The target is a DUF7344 domain-containing protein from Haloferacales.

Target sequence: MEQQTNSVTTSTALELLKNPCRKALLQQLILVEQQPVHLDHLIGLLPDGNSPEAQAQLKTELHHIHLPKLADADVIAYNQTDETISYRSTRKIEKLIDFIDTSL

Starting nanobody (numbered sequentially, like the target): EVQLVESGGGLVQAGGSLRLSCAASGSIFDIFYMGWYRQAPGKQRVVVASIQSSGSISYSNSVKGRFTISRDNAKNTVYLQMNSLKPEDTAVYYCWLRVLGGRRYWGQGTQVTVSS

Computed backbone of the complex, before any changes:
Amino acid sequence: MEQQTNSVTTSTALELLKNPCRKALLQQLILVEQQPVHLDHLIGLLPDGNSPEAQAQLKTELHHIHLPKLADADVIAYNQTDETISYRSTRKIEKLIDFIDTSL
Amino acid sequence: EVQLVESGGGLVQAGGSLRLSCAASGSIFDIFYMGWYRQAPGKQRVVVASIQSSGSISYSNSVKGRFTISRDNAKNTVYLQMNSLKPEDTAVYYCWLRVLGGRRYWGQGTQVTVSS
Repeated sequence: MEQQTNSVTTSTALELLKNPCRKALLQQLILVEQQPVHLDHLIGLLPDGNSPEAQAQLKTELHHIHLPKLADADVIAYNQTDETISYRSTRKIEKLIDFIDTSL
Repeated sequence: EVQLVESGGGLVQAGGSLRLSCAASGSIFDIFYMGWYRQAPGKQRVVVASIQSSGSISYSNSVKGRFTISRDNAKNTVYLQMNSLKPEDTAVYYCWLRVLGGRRYWGQGTQVTVSS
């Protein structure tokens, strides 16, 4: 059986999690049961998405900044055509979220 | 194999309180989230509350302020204190847990019925 490579380094994981929007997005992806999930659904779950204007701005930032960073690190799969996201379960990311929320 | 057993459900008058508990047993590794979903008659299962191993908590808007989730990590047990119950809270309540890095497990459910 061929071993899979490690998905993310600690340095990369910390870089991803330092941004509150990326951390909040990952927390929602960890909790949603059914994936792939549509981007508009995730935006509705995020704390900054309370108005149509805020949701549009958040969607622009996710599309151009946060989703590419998460996808480049292989933490999510982002399908731009369908605007759907799948979280790739990453033990290191989840351990770091748990540590941040406990200690900081 | 992981097993989740809920208890504490029942019939209660509107405005009353119930406390649910759910104990996880078996070969349990690195529990990350524990929580509660509910399924009202004829409806889909929806989230009620979740609690991270760190103690970080999330509630659905419909129960915020009335329900309190807590967990005992030493006993792998999650609790749901339900106060100010409404007929709309009538549902089967399901305990669940998610381990670090992926797998989710469900309990069999416990009935909560709130009469007006």

All structures and binding effects here are predicted by computation, and none has been measured.

## Design 1

Is the predicted effect of L100->S, in the binder's CDR3 loop, enhancing, neutral or detrimental for affinity?

Result: Detrimental, and the starting nanobody remains the current lead. Binder L100 packs against target E94 and K95, and its backbone hydrogen-bonds to target R91. The serine variant cannot be placed with confidence, so its contacts are unknown. Serine is probably too small and polar to cover the carbon-rich stems of those charged side chains.

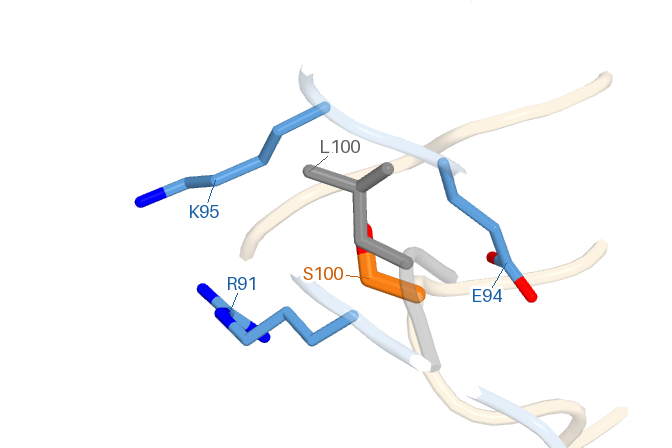
L100->S, laid onto the earlier pose near target R91, E94 and K95, with the old side chain gray, the new one orange and target residues blue. Each close-up shows one of several predicted models, with close polar atoms joined by dashes; the discussion ignores those that don't recur across predictions.

## Design 2

Is L100->F expected to give the target a stronger partner than the current lead?

Result: Yes, a far stronger one, and it becomes the current lead. Binder F100 keeps the backbone hydrogen bond to target R91 and the packing on E94 and K95, while also packing against target R91 and D98. Elsewhere, binder D30 gains a salt bridge to target K95, and binder S54 packs on and hydrogen-bonds to target D98. A broad aromatic ring seems to cover this helical surface more fully than leucine does.

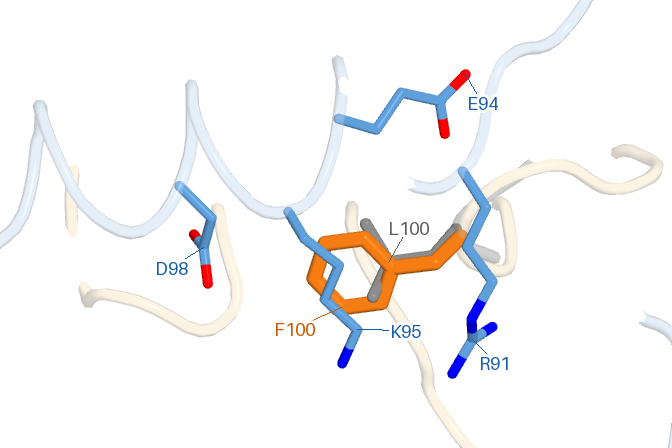
L100->F beside target R91, E94, K95 and D98.

## Design 3

Does R104->S, in CDR3, strengthen or weaken the modelled complex?

Result: It strengthens it, and the substitution joins F100 in the current lead. Binder R104 hydrogen-bonds to the backbone of target I30 and L31, whereas serine makes no lasting contact. Binder Q44 gains packing on target Q34, and binder S54 loses its packing and side-chain hydrogen bond with target D98. These contacts do not readily explain the gain, though holding a long, charged side chain in place may cost more than its bonds repay.

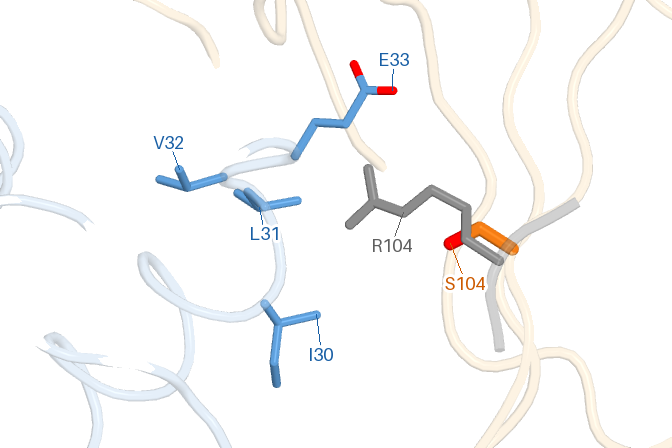
R104->S near target I30, L31, V32 and E33.

## Design 4

How would you classify the predicted effect of F32->W, in CDR1, on affinity?

Result: Neutral, so the current lead keeps F32. Either ring packs against target I30, E94, I97 and D98. Binder S54 regains its contacts with target D98 but stops packing on D101, while binder Q44 and Q52 lose contacts with target Q34 and Q27, respectively. This partly hydrophobic patch appears to accept a larger ring without rewarding it.

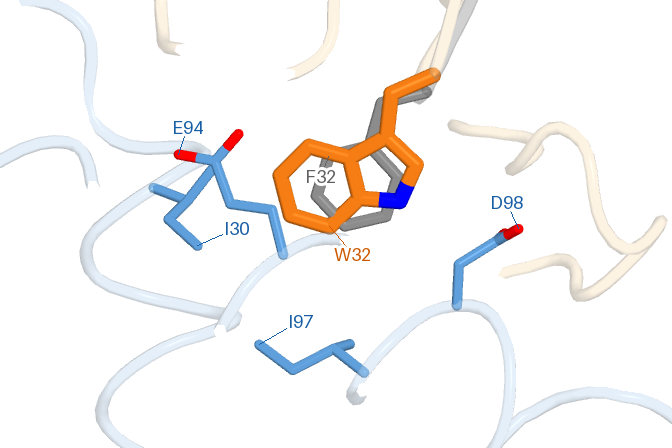
F32->W beside target I30, E94, I97 and D98.

## Design 5

Would S50->Y + S58->R, both in CDR2, make a stronger predicted partner for the target?

Result: No, a weaker one, and neither is kept. Binder Y50 packs on target L31, which serine only grazes, and binder R58 brushes target D101 from a position that had no steady contact. Binder Q52 and S54 gain contacts, but binder F32 loses its packing on target I30, Y33 on target L31, and Q44 on target Q34. Tyrosine may displace existing hydrophobic packing, although its effect cannot be separated from the arginine's.

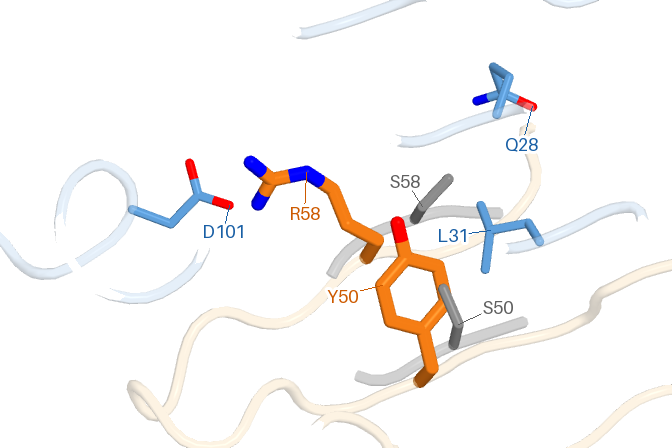
S50->Y + S58->R with target Q28, L31 and D101.

## Design 6

Is G101->L, in CDR3, predicted to strengthen or weaken the complex?

Result: It weakens it greatly, and glycine stays. Leucine preserves binder G101's backbone hydrogen bond to target E94 and adds packing on target R91. However, neighbouring binder F100 loses both its packing and its backbone hydrogen bond with R91. The new side chain may compete for R91, or the loop may need a backbone shape that glycine adopts most easily.

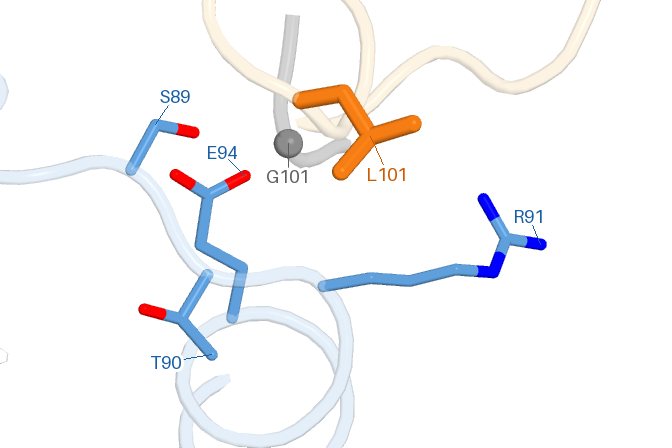
G101->L near target S89, T90, R91 and E94.

## Design 7

Is the computed effect of S54->W + R98->K, in CDR2 and CDR3, enhancing, neutral or detrimental?

Result: Detrimental, so the current lead is unchanged. Binder S54 packs on target D101 and T102 and makes a backbone hydrogen bond to target D98; tryptophan retains only the T102 packing. Binder K98, like arginine, packs on target I30, hydrogen-bonds to S89 and forms a salt bridge with E94. New contacts appear at binder R45, Q52 and G102, but Q52 loses its bond to target Q27. The bulky tryptophan is the likelier cause, though neither substitution is tested alone.

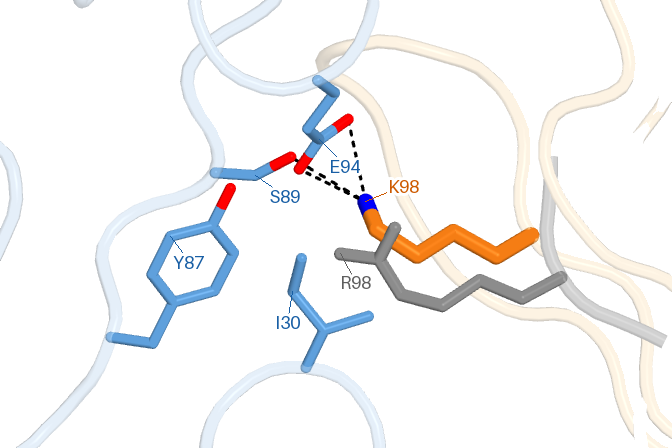
R98->K with target I30, Y87, S89 and E94.

## Design 8

Does F100->L give the target a stronger partner in the prediction?

Result: No, a weaker one, and F100 stays. Leucine keeps the backbone hydrogen bond to target R91 and the packing on E94 and K95, but no longer packs against target R91 or D98. Binder D30 also loses its salt bridge to target K95. This mirrors Design 2 and supports the inference that the ring's wider coverage matters, even with S104 present.

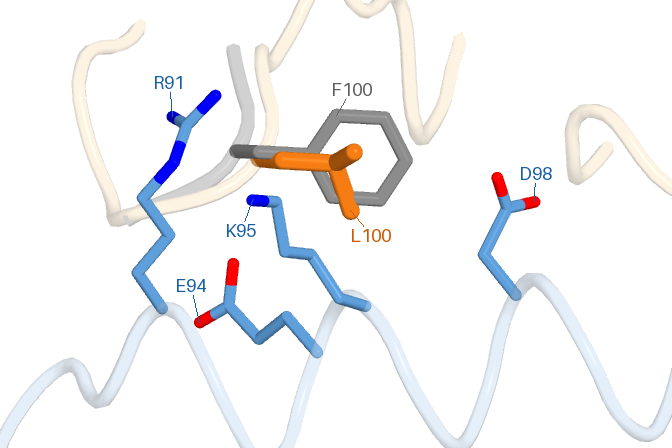
F100->L beside target R91, E94, K95 and D98.

## Design 9

Do M34->I + V99->T, in CDR1 and CDR3, strengthen or weaken the predicted complex?

Result: They strengthen it, and both enter the current lead. Binder position 34 has no steady target contact with either residue, and position 99 only skims target E94. Binder F32 loses packing on target D98, and binder S54 loses its backbone bond to D98 and its packing on target T102. The contacts therefore do not explain the gain. A change in how the loops are supported is possible, but neither substitution can take the credit alone.

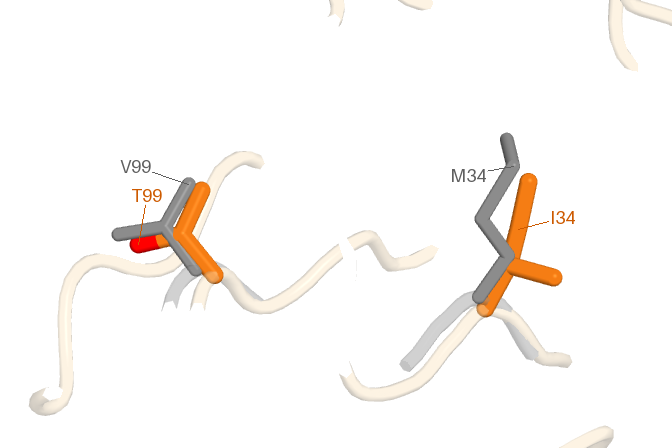
M34->I + V99->T, with no target residue close enough to draw.

## Design 10

Which class fits the predicted effect of F29->S, in CDR1: enhancing, neutral or detrimental?

Result: Neutral, and the current lead keeps F29. Neither side chain is in lasting contact with the target, which probably explains why such a large change in size matters so little.

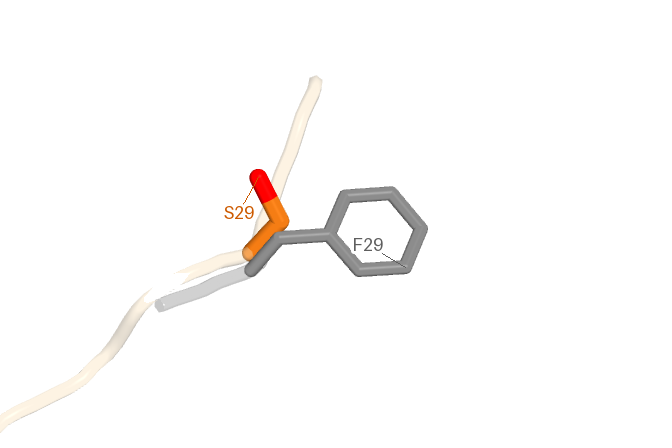
F29->S, with no target residue within drawing range.

## Design 11

Should T99->S give the target a stronger partner, according to the prediction?

Result: No, an equivalent one, so T99 stays. Both binder residues are small, carry a hydroxyl and only graze target E94. Threonine's extra methyl group appears to contribute little.

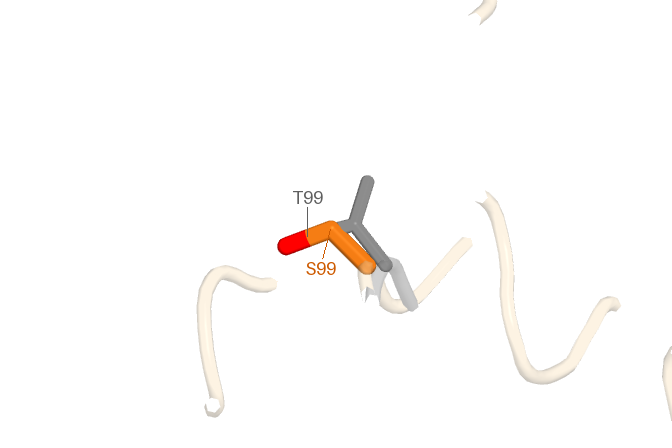
T99->S, with no target residue near enough to show.

## Design 12

Does R103->Q, in CDR3, strengthen or weaken the computed complex?

Result: It does neither and is not kept. Binder position 103 makes no steady target contact before or after, so its positive charge seems dispensable at this interface.

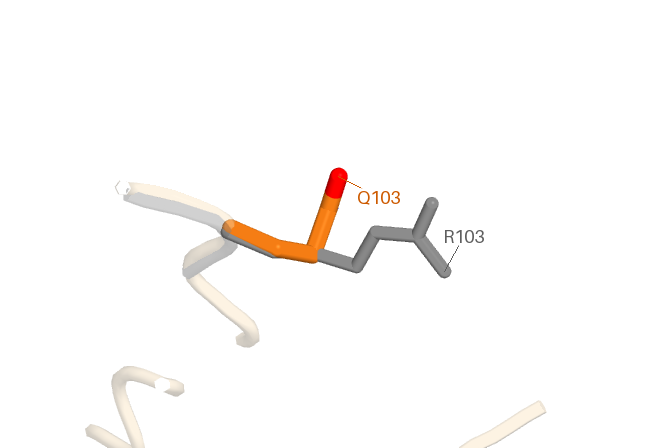
R103->Q, with no target residue close enough to appear.

## Design 13

How would you classify S53->R, in CDR2, by its predicted effect on affinity?

Result: Neutral, and S53 stays. Binder S53 hydrogen-bonds to target D98. Arginine packs on D98, forms a salt bridge with it and hydrogen-bonds to target T102, while binder F32 regains packing on D98. The charges are complementary, but the cost of stripping away water and ordering a flexible side chain may cancel the benefit.

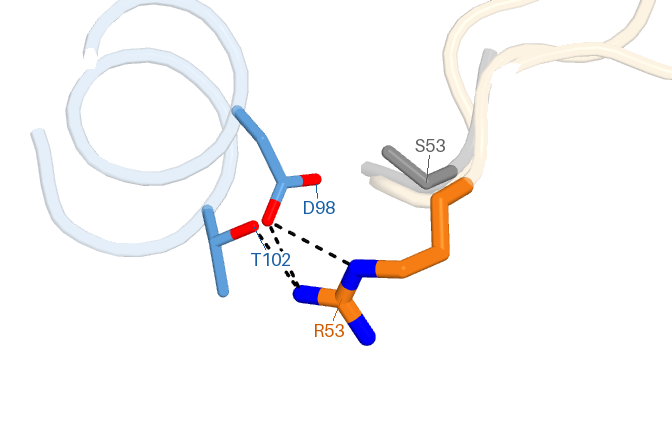
S53->R beside target D98 and T102.

## Design 14

Is S54->L + T99->H expected to make a stronger partner than the current lead?

Result: No, a weaker one, and both are dropped. Binder position 54 trades packing on target D101 for packing on D98 and T102 and a backbone bond to D98. Binder H99, like threonine, only brushes target E94. Binder F32 and Q52 gain contacts, but binder S53 loses its hydrogen bond to target D98. Leucine may unsettle the polar contacts of CDR2, or histidine may crowd CDR3; the pair cannot distinguish these causes.

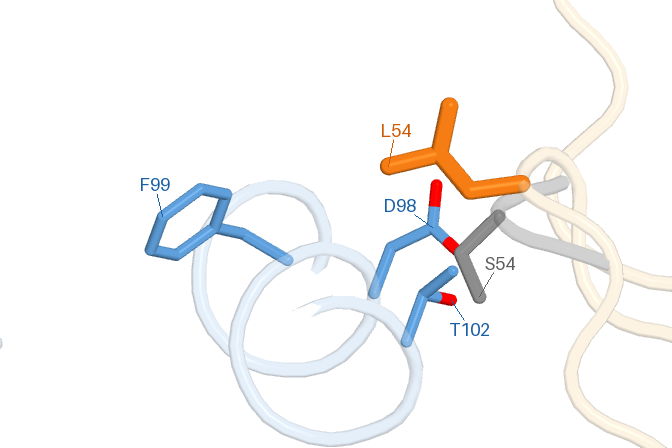
S54->L near target D98, F99 and T102, with the old binder laid onto the new pose.

## Design 15

Taken together, do F29->S + R103->Q strengthen or weaken the modelled complex?

Result: They do neither, and the current lead stands. Both binder positions still lack steady contact with the target, and combining two individually neutral substitutions reveals no joint effect.

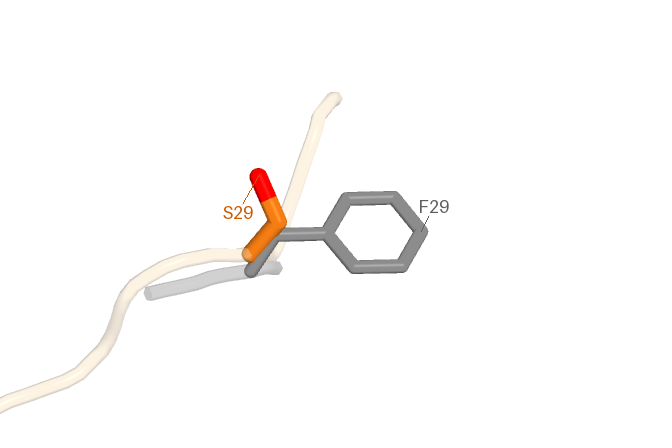
F29->S, with no target residue near enough to draw.

## Design 16

Is G101->T predicted to be enhancing, neutral or detrimental?

Result: Detrimental, so G101 stays. Threonine loses glycine's backbone hydrogen bond to target E94 and only grazes target R91. Binder F32 and S54 recover some contacts, but binder F100 again loses its packing and backbone bond with R91. Even a modest, polar side chain seems to disturb this part of the loop.

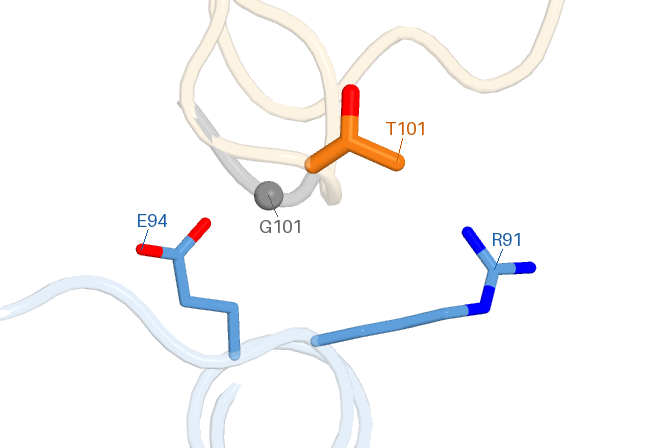
G101->T beside target R91 and E94.

## Design 17

Would T99->R + G102->H, both in CDR3, give the target a stronger predicted partner?

Result: No, a far weaker one, and neither is carried forward. Binder R99 only skims target E94, with no salt bridge. Binder G102 lightly touches target S89 and E94, and histidine touches only S89. Such small contact changes do not explain so large a loss. The added bulk may strain the loop, but either substitution could be responsible.

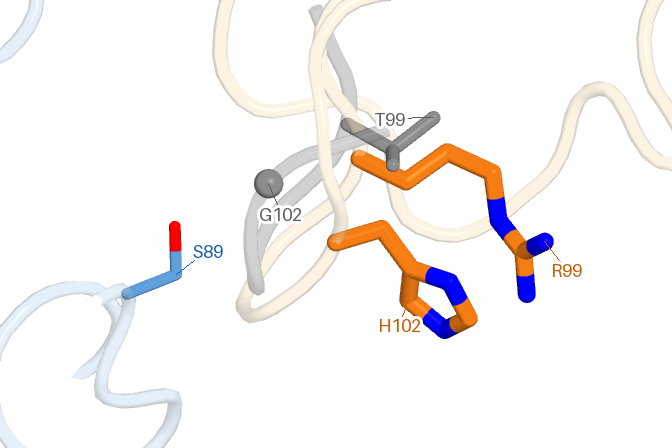
T99->R + G102->H with target S89.

## Design 18

Does G101->R strengthen or weaken the complex as predicted?

Result: It weakens it, and the current lead keeps glycine. Binder R101 loses the backbone bond to target E94 and brings its positive charge close to target R91. Binder S54 regains a backbone bond to target D98, but binder F100 once more loses its hold on R91. Repulsion may contribute, yet uncharged leucine and threonine disrupt F100 too, suggesting that the shared problem is having a side chain here.

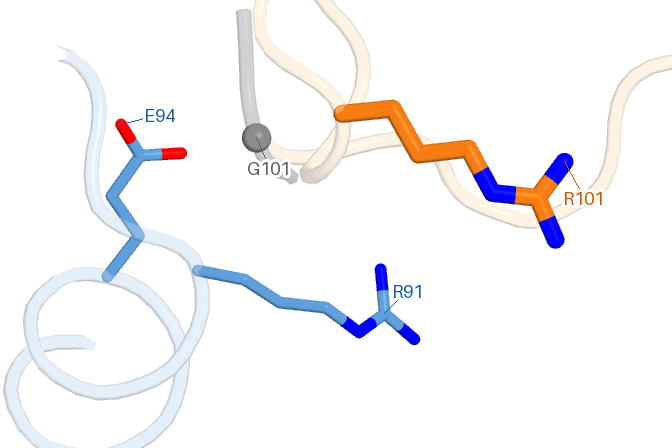
G101->R beside target R91 and E94.

## What the predictions favor

The best design is Design 9, which carries M34->I + V99->T + L100->F + R104->S. It has a confidently modelled interface and is predicted to bind far better than the starting nanobody.

Final sequence: EVQLVESGGGLVQAGGSLRLSCAASGSIFDIFYIGWYRQAPGKQRVVVASIQSSGSISYSNSVKGRFTISRDNAKNTVYLQMNSLKPEDTAVYYCWLRTFGGRSYWGQGTQVTVSS

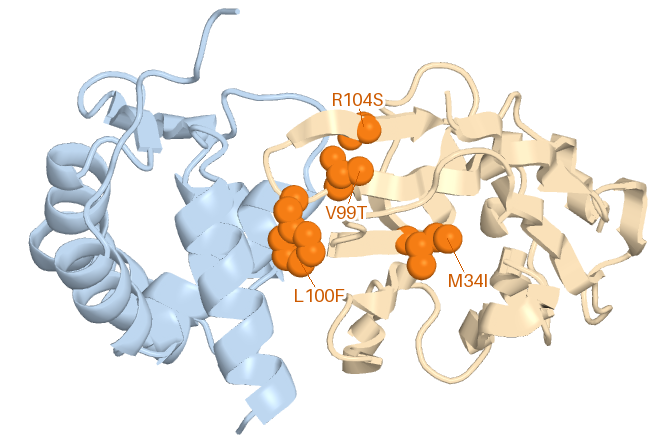
The final complex, with the target pale blue, the binder pale orange and the side chains that differ from the start as orange spheres.

On the target helix bearing R91, E94, K95 and D98, the predictions favor an aromatic ring at binder position 100, followed by glycine at 101. Binder D30 supplies a negative charge for target R91 and K95, and binder R98 a positive one for target E94. In CDR2, polar Q52 and S53 hydrogen-bond to the target, Q52 with Q27 and D101 and S53 with D98, while small S54 rests against target D101.

Target I30, L31 and I97 take hydrophobic packing, with binder Y33 on I30 and L31, V47 and W96 on L31, and F32 on I97. From the framework, binder Y37 bonds to the backbone of target L31, Q44 meets target Q34, and R45 and W106 meet target E33. Most of these binder positions are never varied, so their importance is inferred from the model alone.

The predictions also favor serine over arginine at binder position 104, and I34 with T99 as a pair, while positions 29 and 103 tolerate the changes tried. They argue against smaller residues at 100 and against replacing G101. Added bulk at binder positions 50, 54, 58, 99 and 102 is suspect, though it is tested only in pairs, and extra contacts alone do not ensure stronger predicted binding.